# Binding the strand and helix of a fungal SUMO

How does a small protein grip a surface where oily side chains lie among charged ones? The target, a putative ubiquitin-like modifier SUMO from leotiomyceta, offers an exposed strand edge beside a helix, with phenylalanine and valine close to lysine and arginine. A binder must make up for the water it displaces from the polar groups while fitting the nonpolar ones.

Target sequence: MADNGTPSEAPAPPPVEHLNIKVTDNNNEVFFKIKRTTQLKKLMDAFCERQGKQLSTVRFLFDGTRVRPEDTPDSLDMADGDTLEVHQEQIGG

Starting minibinder, 84 residues: GVELTIESIRPDGDNIALTVRIRILDPSIRIYDLMRRIFDYLEKLPEVDAIYNDDDGGDVYSIIFLKLGTDAVAIFRALRRHLN

Folding the sequences together gives this model.
């Protein structure tokens, strides 16, 4: 049986390796350009350090879903120009 | 047009984090256009894994995540030359 379904020619080069990601809370917008395979931990840590926040006090949301530090743009199926929203964690007794 | 200052060069996991403050001296420069120029230039460099930009009181605050072994000062000088 011949293998079907994959062209035999060399594949086209992969598309854009970096994505532009906007990160916003209610007051600030910051901009990050990151490779599709880089863990978003790098972005989350940089945002928190720059904004004077502790990672444990905020949550990052993509399309309403909490982003984990081990997620990547690929694992969340992000596209160029997508936005992460930063919200204050509920702090209570 | 702009004045660049190295805020820090430090290890960050598998990267060297080069942090740069970029003060806009020429009032005709729009900050978001400057950020775009920074991204466009740096993303073409194979040494650069990620770039962070924000607006800090009208200055651009950039963190440039470089592969280990990269001469961060050389990257800074090249960026300064490109933006001026």
């Amino acid at each position: 049986m011949a293998d079907n379904g994959t062209p035999s020619e060399a594949p086209a080069p992969p598309p854009v390796e970096h994505l532009n990601i906007k990160v916003t809370d209610n007051n600030n917008e910051v901009f990050f350009k990151i490779k599709r395979t880089t863990q978003l931990k790098k972005l989350m840590d940089a945002f928190c350090e720059r904004q004077g926040k502790q990672l444990s006090t905020v949550r990052f949301l993509f399309d309403g879903t909490r982003v984990r530090p081990e997620d990547t743009p690929d694992s969340l199926d992000m596209a160029d120009g997508d936005t992460l929203e930063v919200h204050q964690e509920q702090i209570g007794g | 047009g702009v004045e660049l200052t190295i805020e820090s060069i430090r290890p960050d996991g598998d990267n060297i984090a080069l942090t740069v403050r970029i003060r806009i001296l020429d009032p005709s420069i729009r900050i978001y256009d400057l950020m775009r120029r920074i991204f466009d230039y740096l993303e073409k460099l194979p040494e650069v894994d990620a770039i962070y930009n924000d607006d800090d009181g009208g200055d651009v605050y950039s963190i440039i995540f470089l592969k280990l072994g990269t001469d961060a000062v050389a990257i800074f000088r090249a960026l300064r030359r490109h933006l001026n």

All structures and binding effects here are computed, and none has been tested by experiment.

At the start, the binder's strand 3 pairs with the target backbone at F31 and K33. Binder helix 1 lies over that same target strand, while the rest of the binder's sheet meets the target helix around K42, E49 and R50. Each variant is made from the incumbent, the best design so far, and its mutations carry forward only if it replaces that design.

## The pairing strand

Q: What happens when binder strand 3 changes from I to W at position 51?

A: Computed binding goes down. Tryptophan keeps the backbone hydrogen bond and packing with target K33, but binder F39 loses target F31 and F32, and binder E43 stops resting against K33. The larger ring probably crowds helix 1 away from the target.

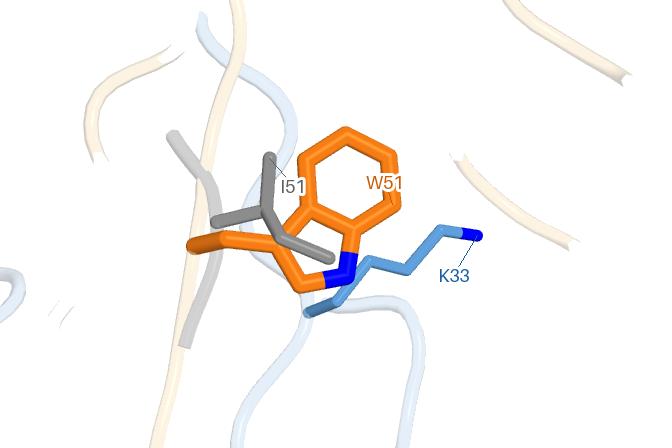
I to W at binder position 51 is shown near target K33, with the old side chain gray, the new one orange and the target blue. Only one of the repeated predictions is pictured each time, with dashes for its possible hydrogen bonds; some don't hold up in repeat predictions, and the text doesn't count them.

Q: What about Y to A at position 52, the next residue along?

A: This variant is predicted to bind more tightly and becomes the incumbent. Tyrosine touches target V30, F32 and R50, whereas alanine reaches only F32. Fewer contacts can evidently be better, perhaps because the ring fits awkwardly between the target's strand and helix.

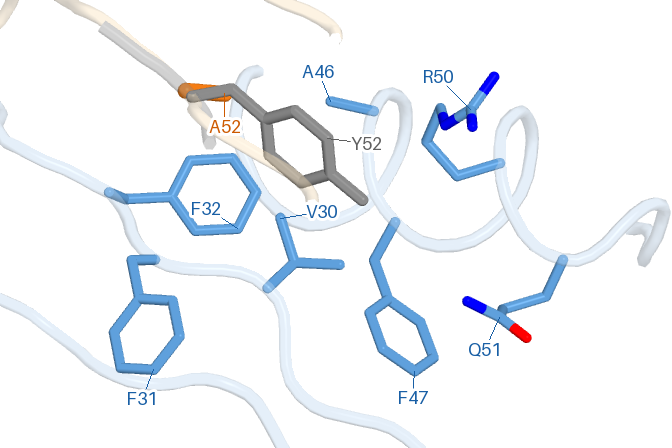
Y to A at position 52 appears among target residues including V30, F32 and R50.

Q: Suppose strand 3 takes D to E at position 49, A to G at position 50 and D to E at position 54. What follows?

A: The set is predicted to boost binding, and all three mutations carry forward. Binder E54 keeps the aspartate's contact with target V30 and salt bridge to target R50, and now also lies against R50. Binder position 49 gives up its salt bridge to target K35, and G50 only grazes target I34. The longer reach at 54 may outweigh these losses, but the variant isolates no single mutation.

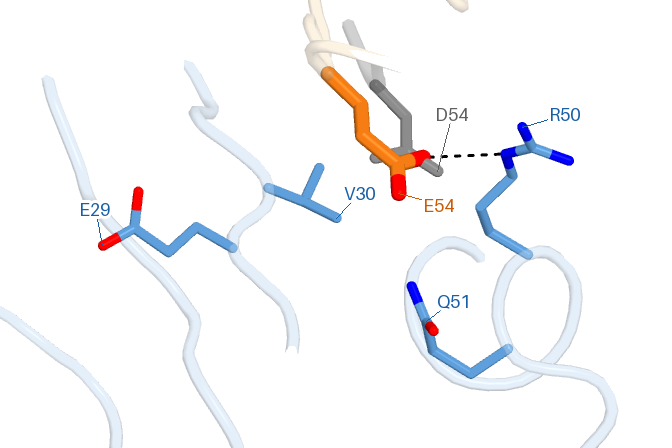
D to E at position 54 is drawn with target E29, V30, R50 and Q51.

Q: How does the same strand respond to N to F at position 53?

A: The mutation is predicted to be harmful. The backbone hydrogen bond to target F31 persists, but the ring adds no packing. Binder D56 loses its salt bridge to target R50, while binder E54 and I63 gain contacts with the target helix, suggesting a shift of the sheet that costs more than it returns.

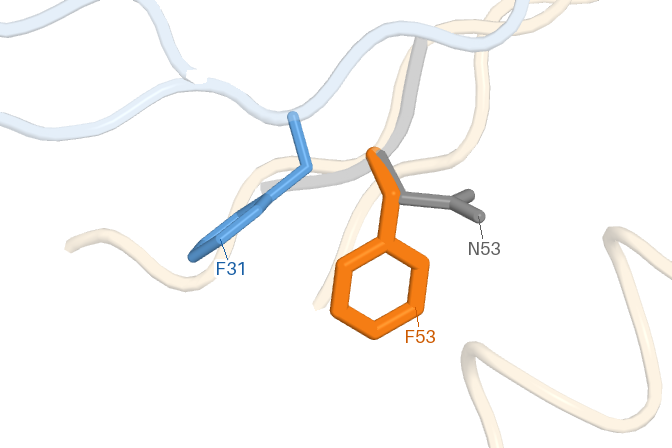
N to F at position 53 is shown beside target F31.

Q: And N to Y at position 53?

A: Computed binding drops sharply. Where asparagine pairs with the backbone of target F31, the tyrosine variant cannot be placed reliably on the target, so contacts cannot explain why it fares worse than phenylalanine.

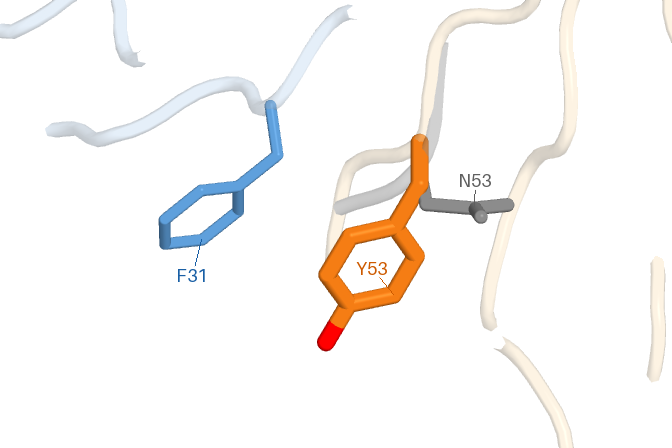
N to Y at position 53 is shown beside target F31.

Q: What does E to N at position 49 do, earlier in the binder's strand 3?

A: It is predicted to diminish binding. Glutamate brushes target H18, I34, K35 and T38, while asparagine holds no lasting contact. A negative charge near K35 may help even without a settled salt bridge.

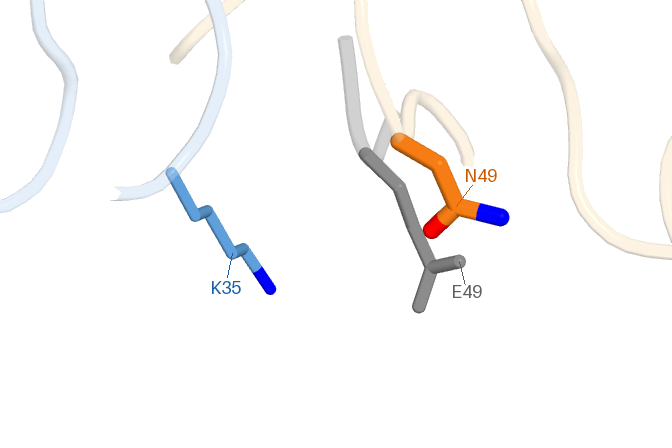
E to N at binder position 49 appears with target K35.

## The charged flanks

Q: What comes of R to Q at position 21 in binder strand 2, with D to Y at position 40 and E to Y at position 43 in helix 1?

A: The variant is predicted to bind much more weakly. Glutamine removes a positive charge near target R50, which ought to ease repulsion. However, binder Y40 loses a glancing contact with target K33, and Y43 still leans on target H18 and K33 but cannot form the salt bridge. Stripping acids from around that lysine is a plausible cause, though not an isolated one.

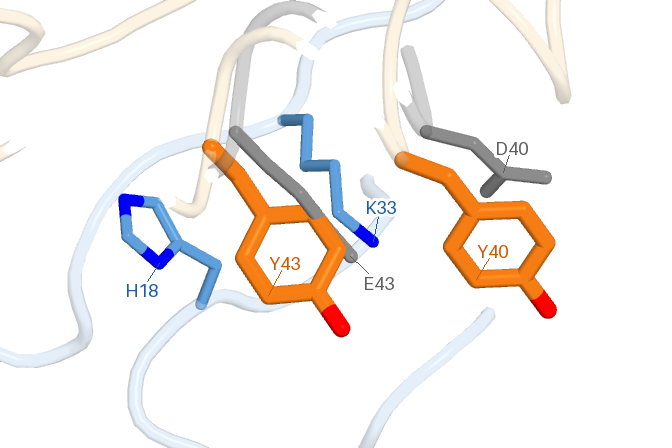
E to Y at position 43 and D to Y at position 40 are drawn with target H18 and K33.

Q: Take N to M at position 53 and D to Q at position 56 in strand 3, plus Y to N at position 61 in strand 4. Which way does the prediction move?

A: Computed binding goes down. Binder M53 preserves the backbone pairing. Around target R50, position 56 loses its salt bridge and position 61 trades packing for a hydrogen bond. New contacts from binder E54 and I63 apparently fail to compensate.

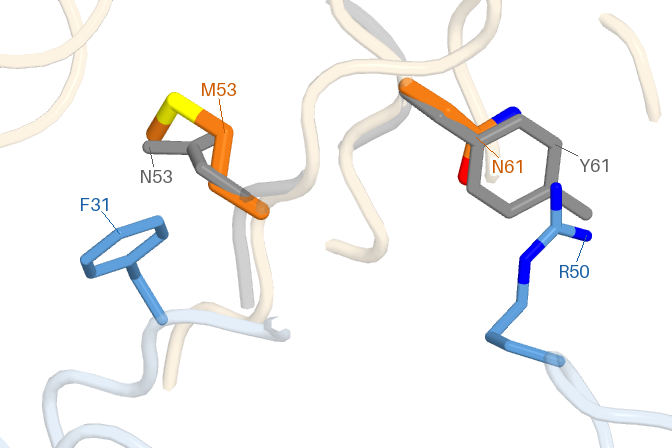
N to M at position 53 and Y to N at position 61 appear with target F31 and R50.

Q: Back on binder strand 3, what about E to M at position 49?

A: Weaker binding is predicted. Methionine skims target I34, K35 and T38 much as glutamate does, but carries no charge. Together with the asparagine result, this suggests that charge matters here more than length or polarity alone.

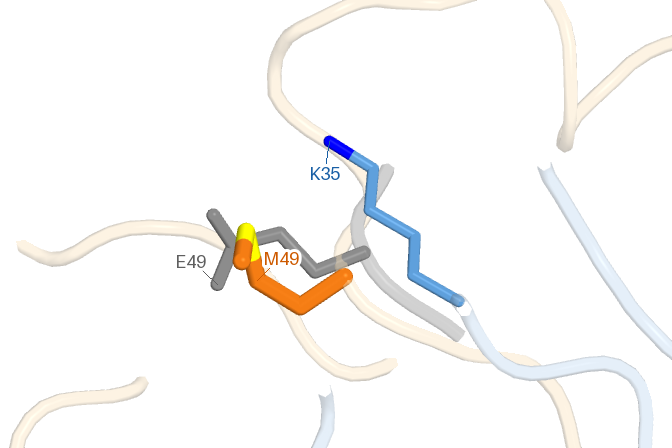
E to M at binder position 49 is shown near target K35.

Q: How does E to T at position 54 fare, farther along that strand?

A: It is predicted to be harmful. Threonine stays against target V30 and R50 and adds a hydrogen bond to the backbone of target E29. The salt bridge to R50 disappears, however, and seems to be worth more than the new bond.

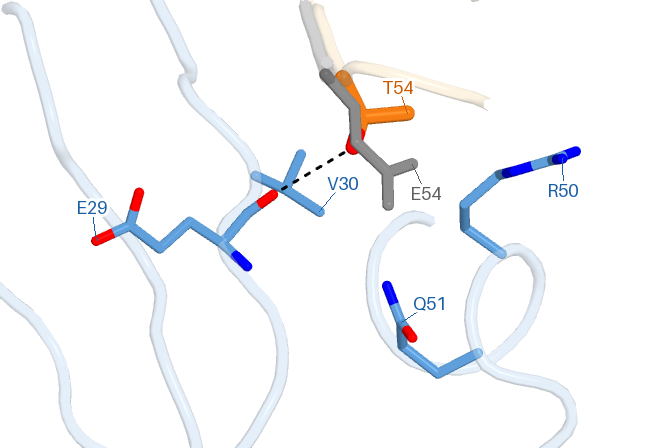
E to T at position 54 is drawn with target E29, V30, R50 and Q51.

Q: What is the effect of Y to V at position 61 in strand 4?

A: Computed binding goes up, making this the incumbent. Valine retains the contact with target R50, and binder I63 now joins it there. Binder E49 gains a salt bridge to target K35, and binder E54 a hydrogen bond to target Q51. A compact, branched residue well suited to strands may let the whole sheet settle closer.

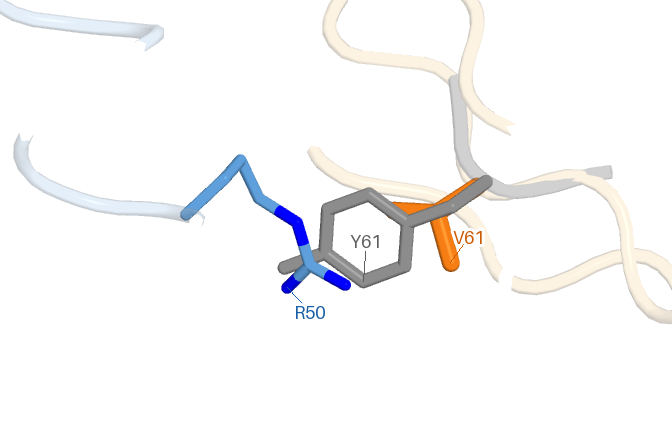
Y to V at position 61 appears beside target R50.

Q: What if the binder combines E to Y at position 43, E to R at position 49 and V to E at position 61, spanning helix and sheet?

A: The combination is predicted to be very harmful, and no dependable bound arrangement emerges. It removes the acids that pair with target K33 and K35, along with the valine against target R50. Arginine near K35 could add repulsion, but each mutation's share is unknown.

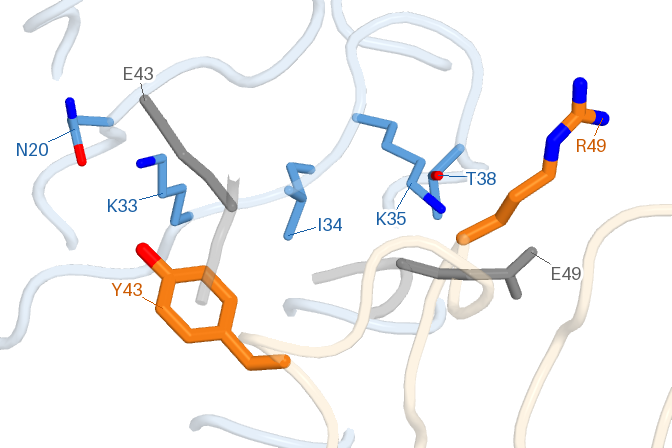
E to R at position 49 and E to Y at position 43 are shown with target residues including K33 and K35.

## The packing faces of helix and sheet

Q: Consider M to D at position 35 and F to D at position 39 in binder helix 1, with I to L at position 51 in strand 3. What results?

A: Computed binding falls steeply, leaving the binder's placement uncertain. In the incumbent, M35 and F39 cover target F31, and I51 pairs with the backbone of target K33. Burying aspartates against an aromatic ring is probably costly, although the leucine may contribute too.

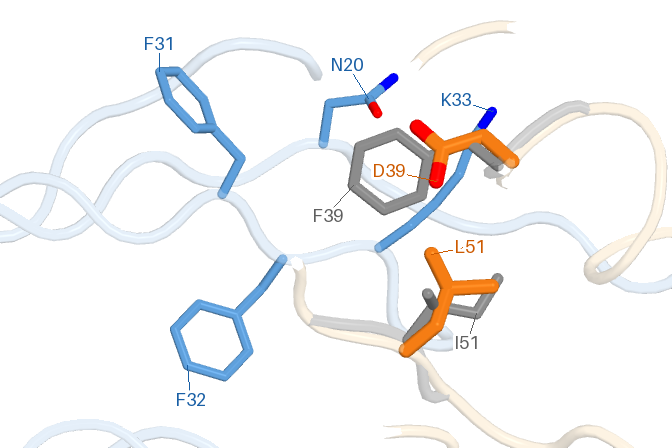
F to D at position 39 and I to L at position 51, overlaid on the earlier design's pose, appear with target N20, F31, F32 and K33.

Q: What does I to A at position 63 do in strand 4?

A: It is predicted to diminish binding. Alanine falls short of target R50, which isoleucine touches, and the salt bridge from binder E49 to target K35 also vanishes. Isoleucine may therefore help seat the sheet as a whole.

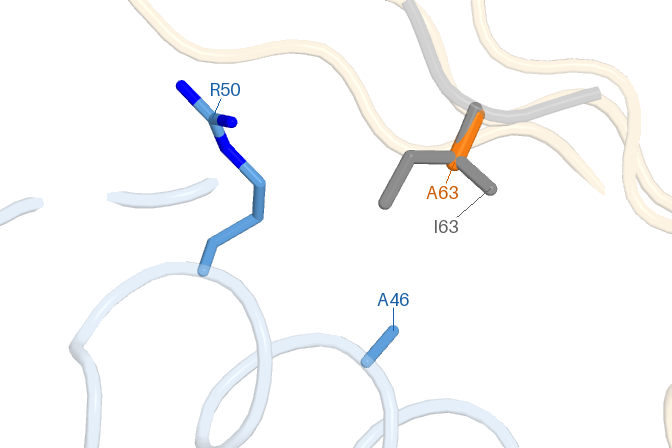
I to A at position 63 is drawn with target A46 and R50.

Q: How about N to Y at position 15 in strand 2, with A to Y at position 52 and D to Y at position 56 in strand 3?

A: This variant is predicted to bind more weakly. Binder Y15 replaces a hydrogen bond to target K42 with packing, Y52 regains target V30 and R50, and Y56 forfeits the salt bridge to R50. Elsewhere, binder D40 gains a salt bridge to target K33, while E54 loses target Q51. The result fits the earlier preference for alanine at 52, but the lost polar bonds could also explain it.

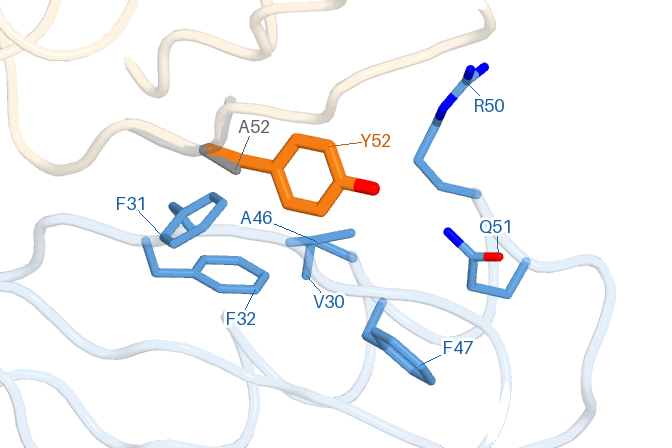
A to Y at position 52 appears among target residues including V30, F32 and R50.

Q: What follows from F to K at position 39 in helix 1, with N to I at position 53 and E to D at position 54 in strand 3?

A: Computed binding declines. Binder position 39 exchanges its packing across target F31, F32 and K33 for a hydrogen bond to target N20. Binder I53 adds contact with F31, and D54 keeps the salt bridge to target R50 but loses the bond to Q51. The missing aromatic ring is one likely cost.

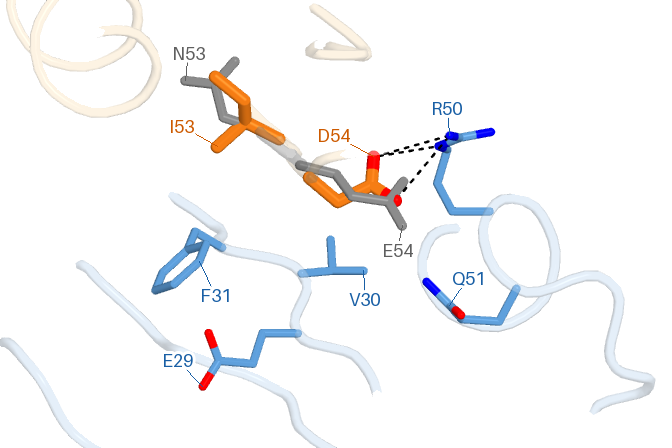
E to D at position 54 and N to I at position 53 are shown with target residues including V30, F31 and R50.

Q: And F to L at position 39, together with E to H at position 54 and, in strand 4, F to I at position 65?

A: Much weaker binding is predicted, with no trustworthy model of the complex. The variant gives up the rings that meet target F31 and K42, and the acid that pairs with target R50. Smaller nonpolar residues may fill these spaces poorly, but that cannot be separated from the lost charge.

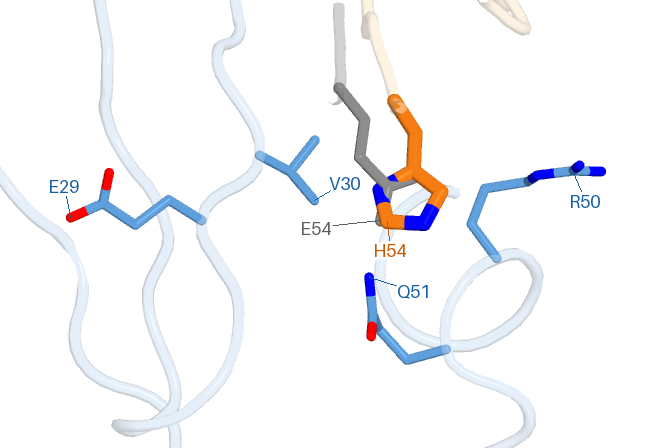
E to H at position 54 is drawn with target E29, V30, R50 and Q51.

Q: What does F to K at position 39 in helix 1 do alone?

A: It is predicted to diminish binding greatly. Lysine still touches target K33, but brings like charges together and abandons target F31 and F32. Its milder showing alongside the mutations at 53 and 54 suggests that its cost depends on its neighbors.

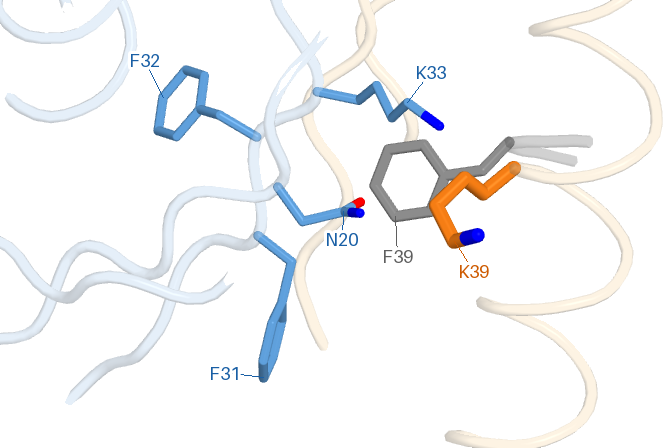
F to K at position 39 appears with target N20, F31, F32 and K33.

## The whole interface

The best design is the incumbent established by Y to V at position 61. It also carries D to E at position 49, A to G at position 50, Y to A at position 52 and D to E at position 54, and is predicted to bind far more tightly than the start.

Final sequence: GVELTIESIRPDGDNIALTVRIRILDPSIRIYDLMRRIFDYLEKLPEVEGIANEDDGGDVVSIIFLKLGTDAVAIFRALRRHLN

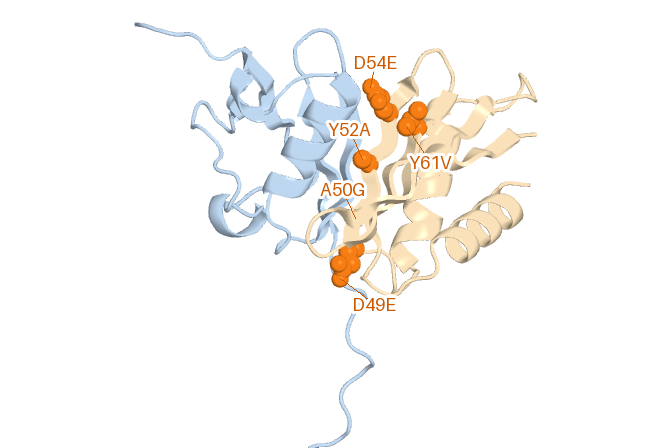
The final complex shows the target in pale blue and the binder in pale orange, with side chains that differ from the start as orange spheres.

The predictions favor a binder whose positions 51 and 53 pair with the backbone of target K33 and F31, with phenylalanine at 39 covering the target's aromatic patch alongside binder Y32 and M35. Around that core they favor acids facing the target's positive charges: E43 toward K33, E49 toward K35, and E54 and D56 toward R50. Packing near target R50 does best with a small residue at binder position 52 and branched nonpolar ones at 61 and 63. Binder R10, D12, N15 and F65 also meet the target helix, though no variant tests any of them alone.

The predictions disfavor bulky rings at binder positions 51 to 53 and 61, a charge at 39, and loss of the acids at 49 and 54. On this surface, good fit and matched charge appear to count for more than side-chain size.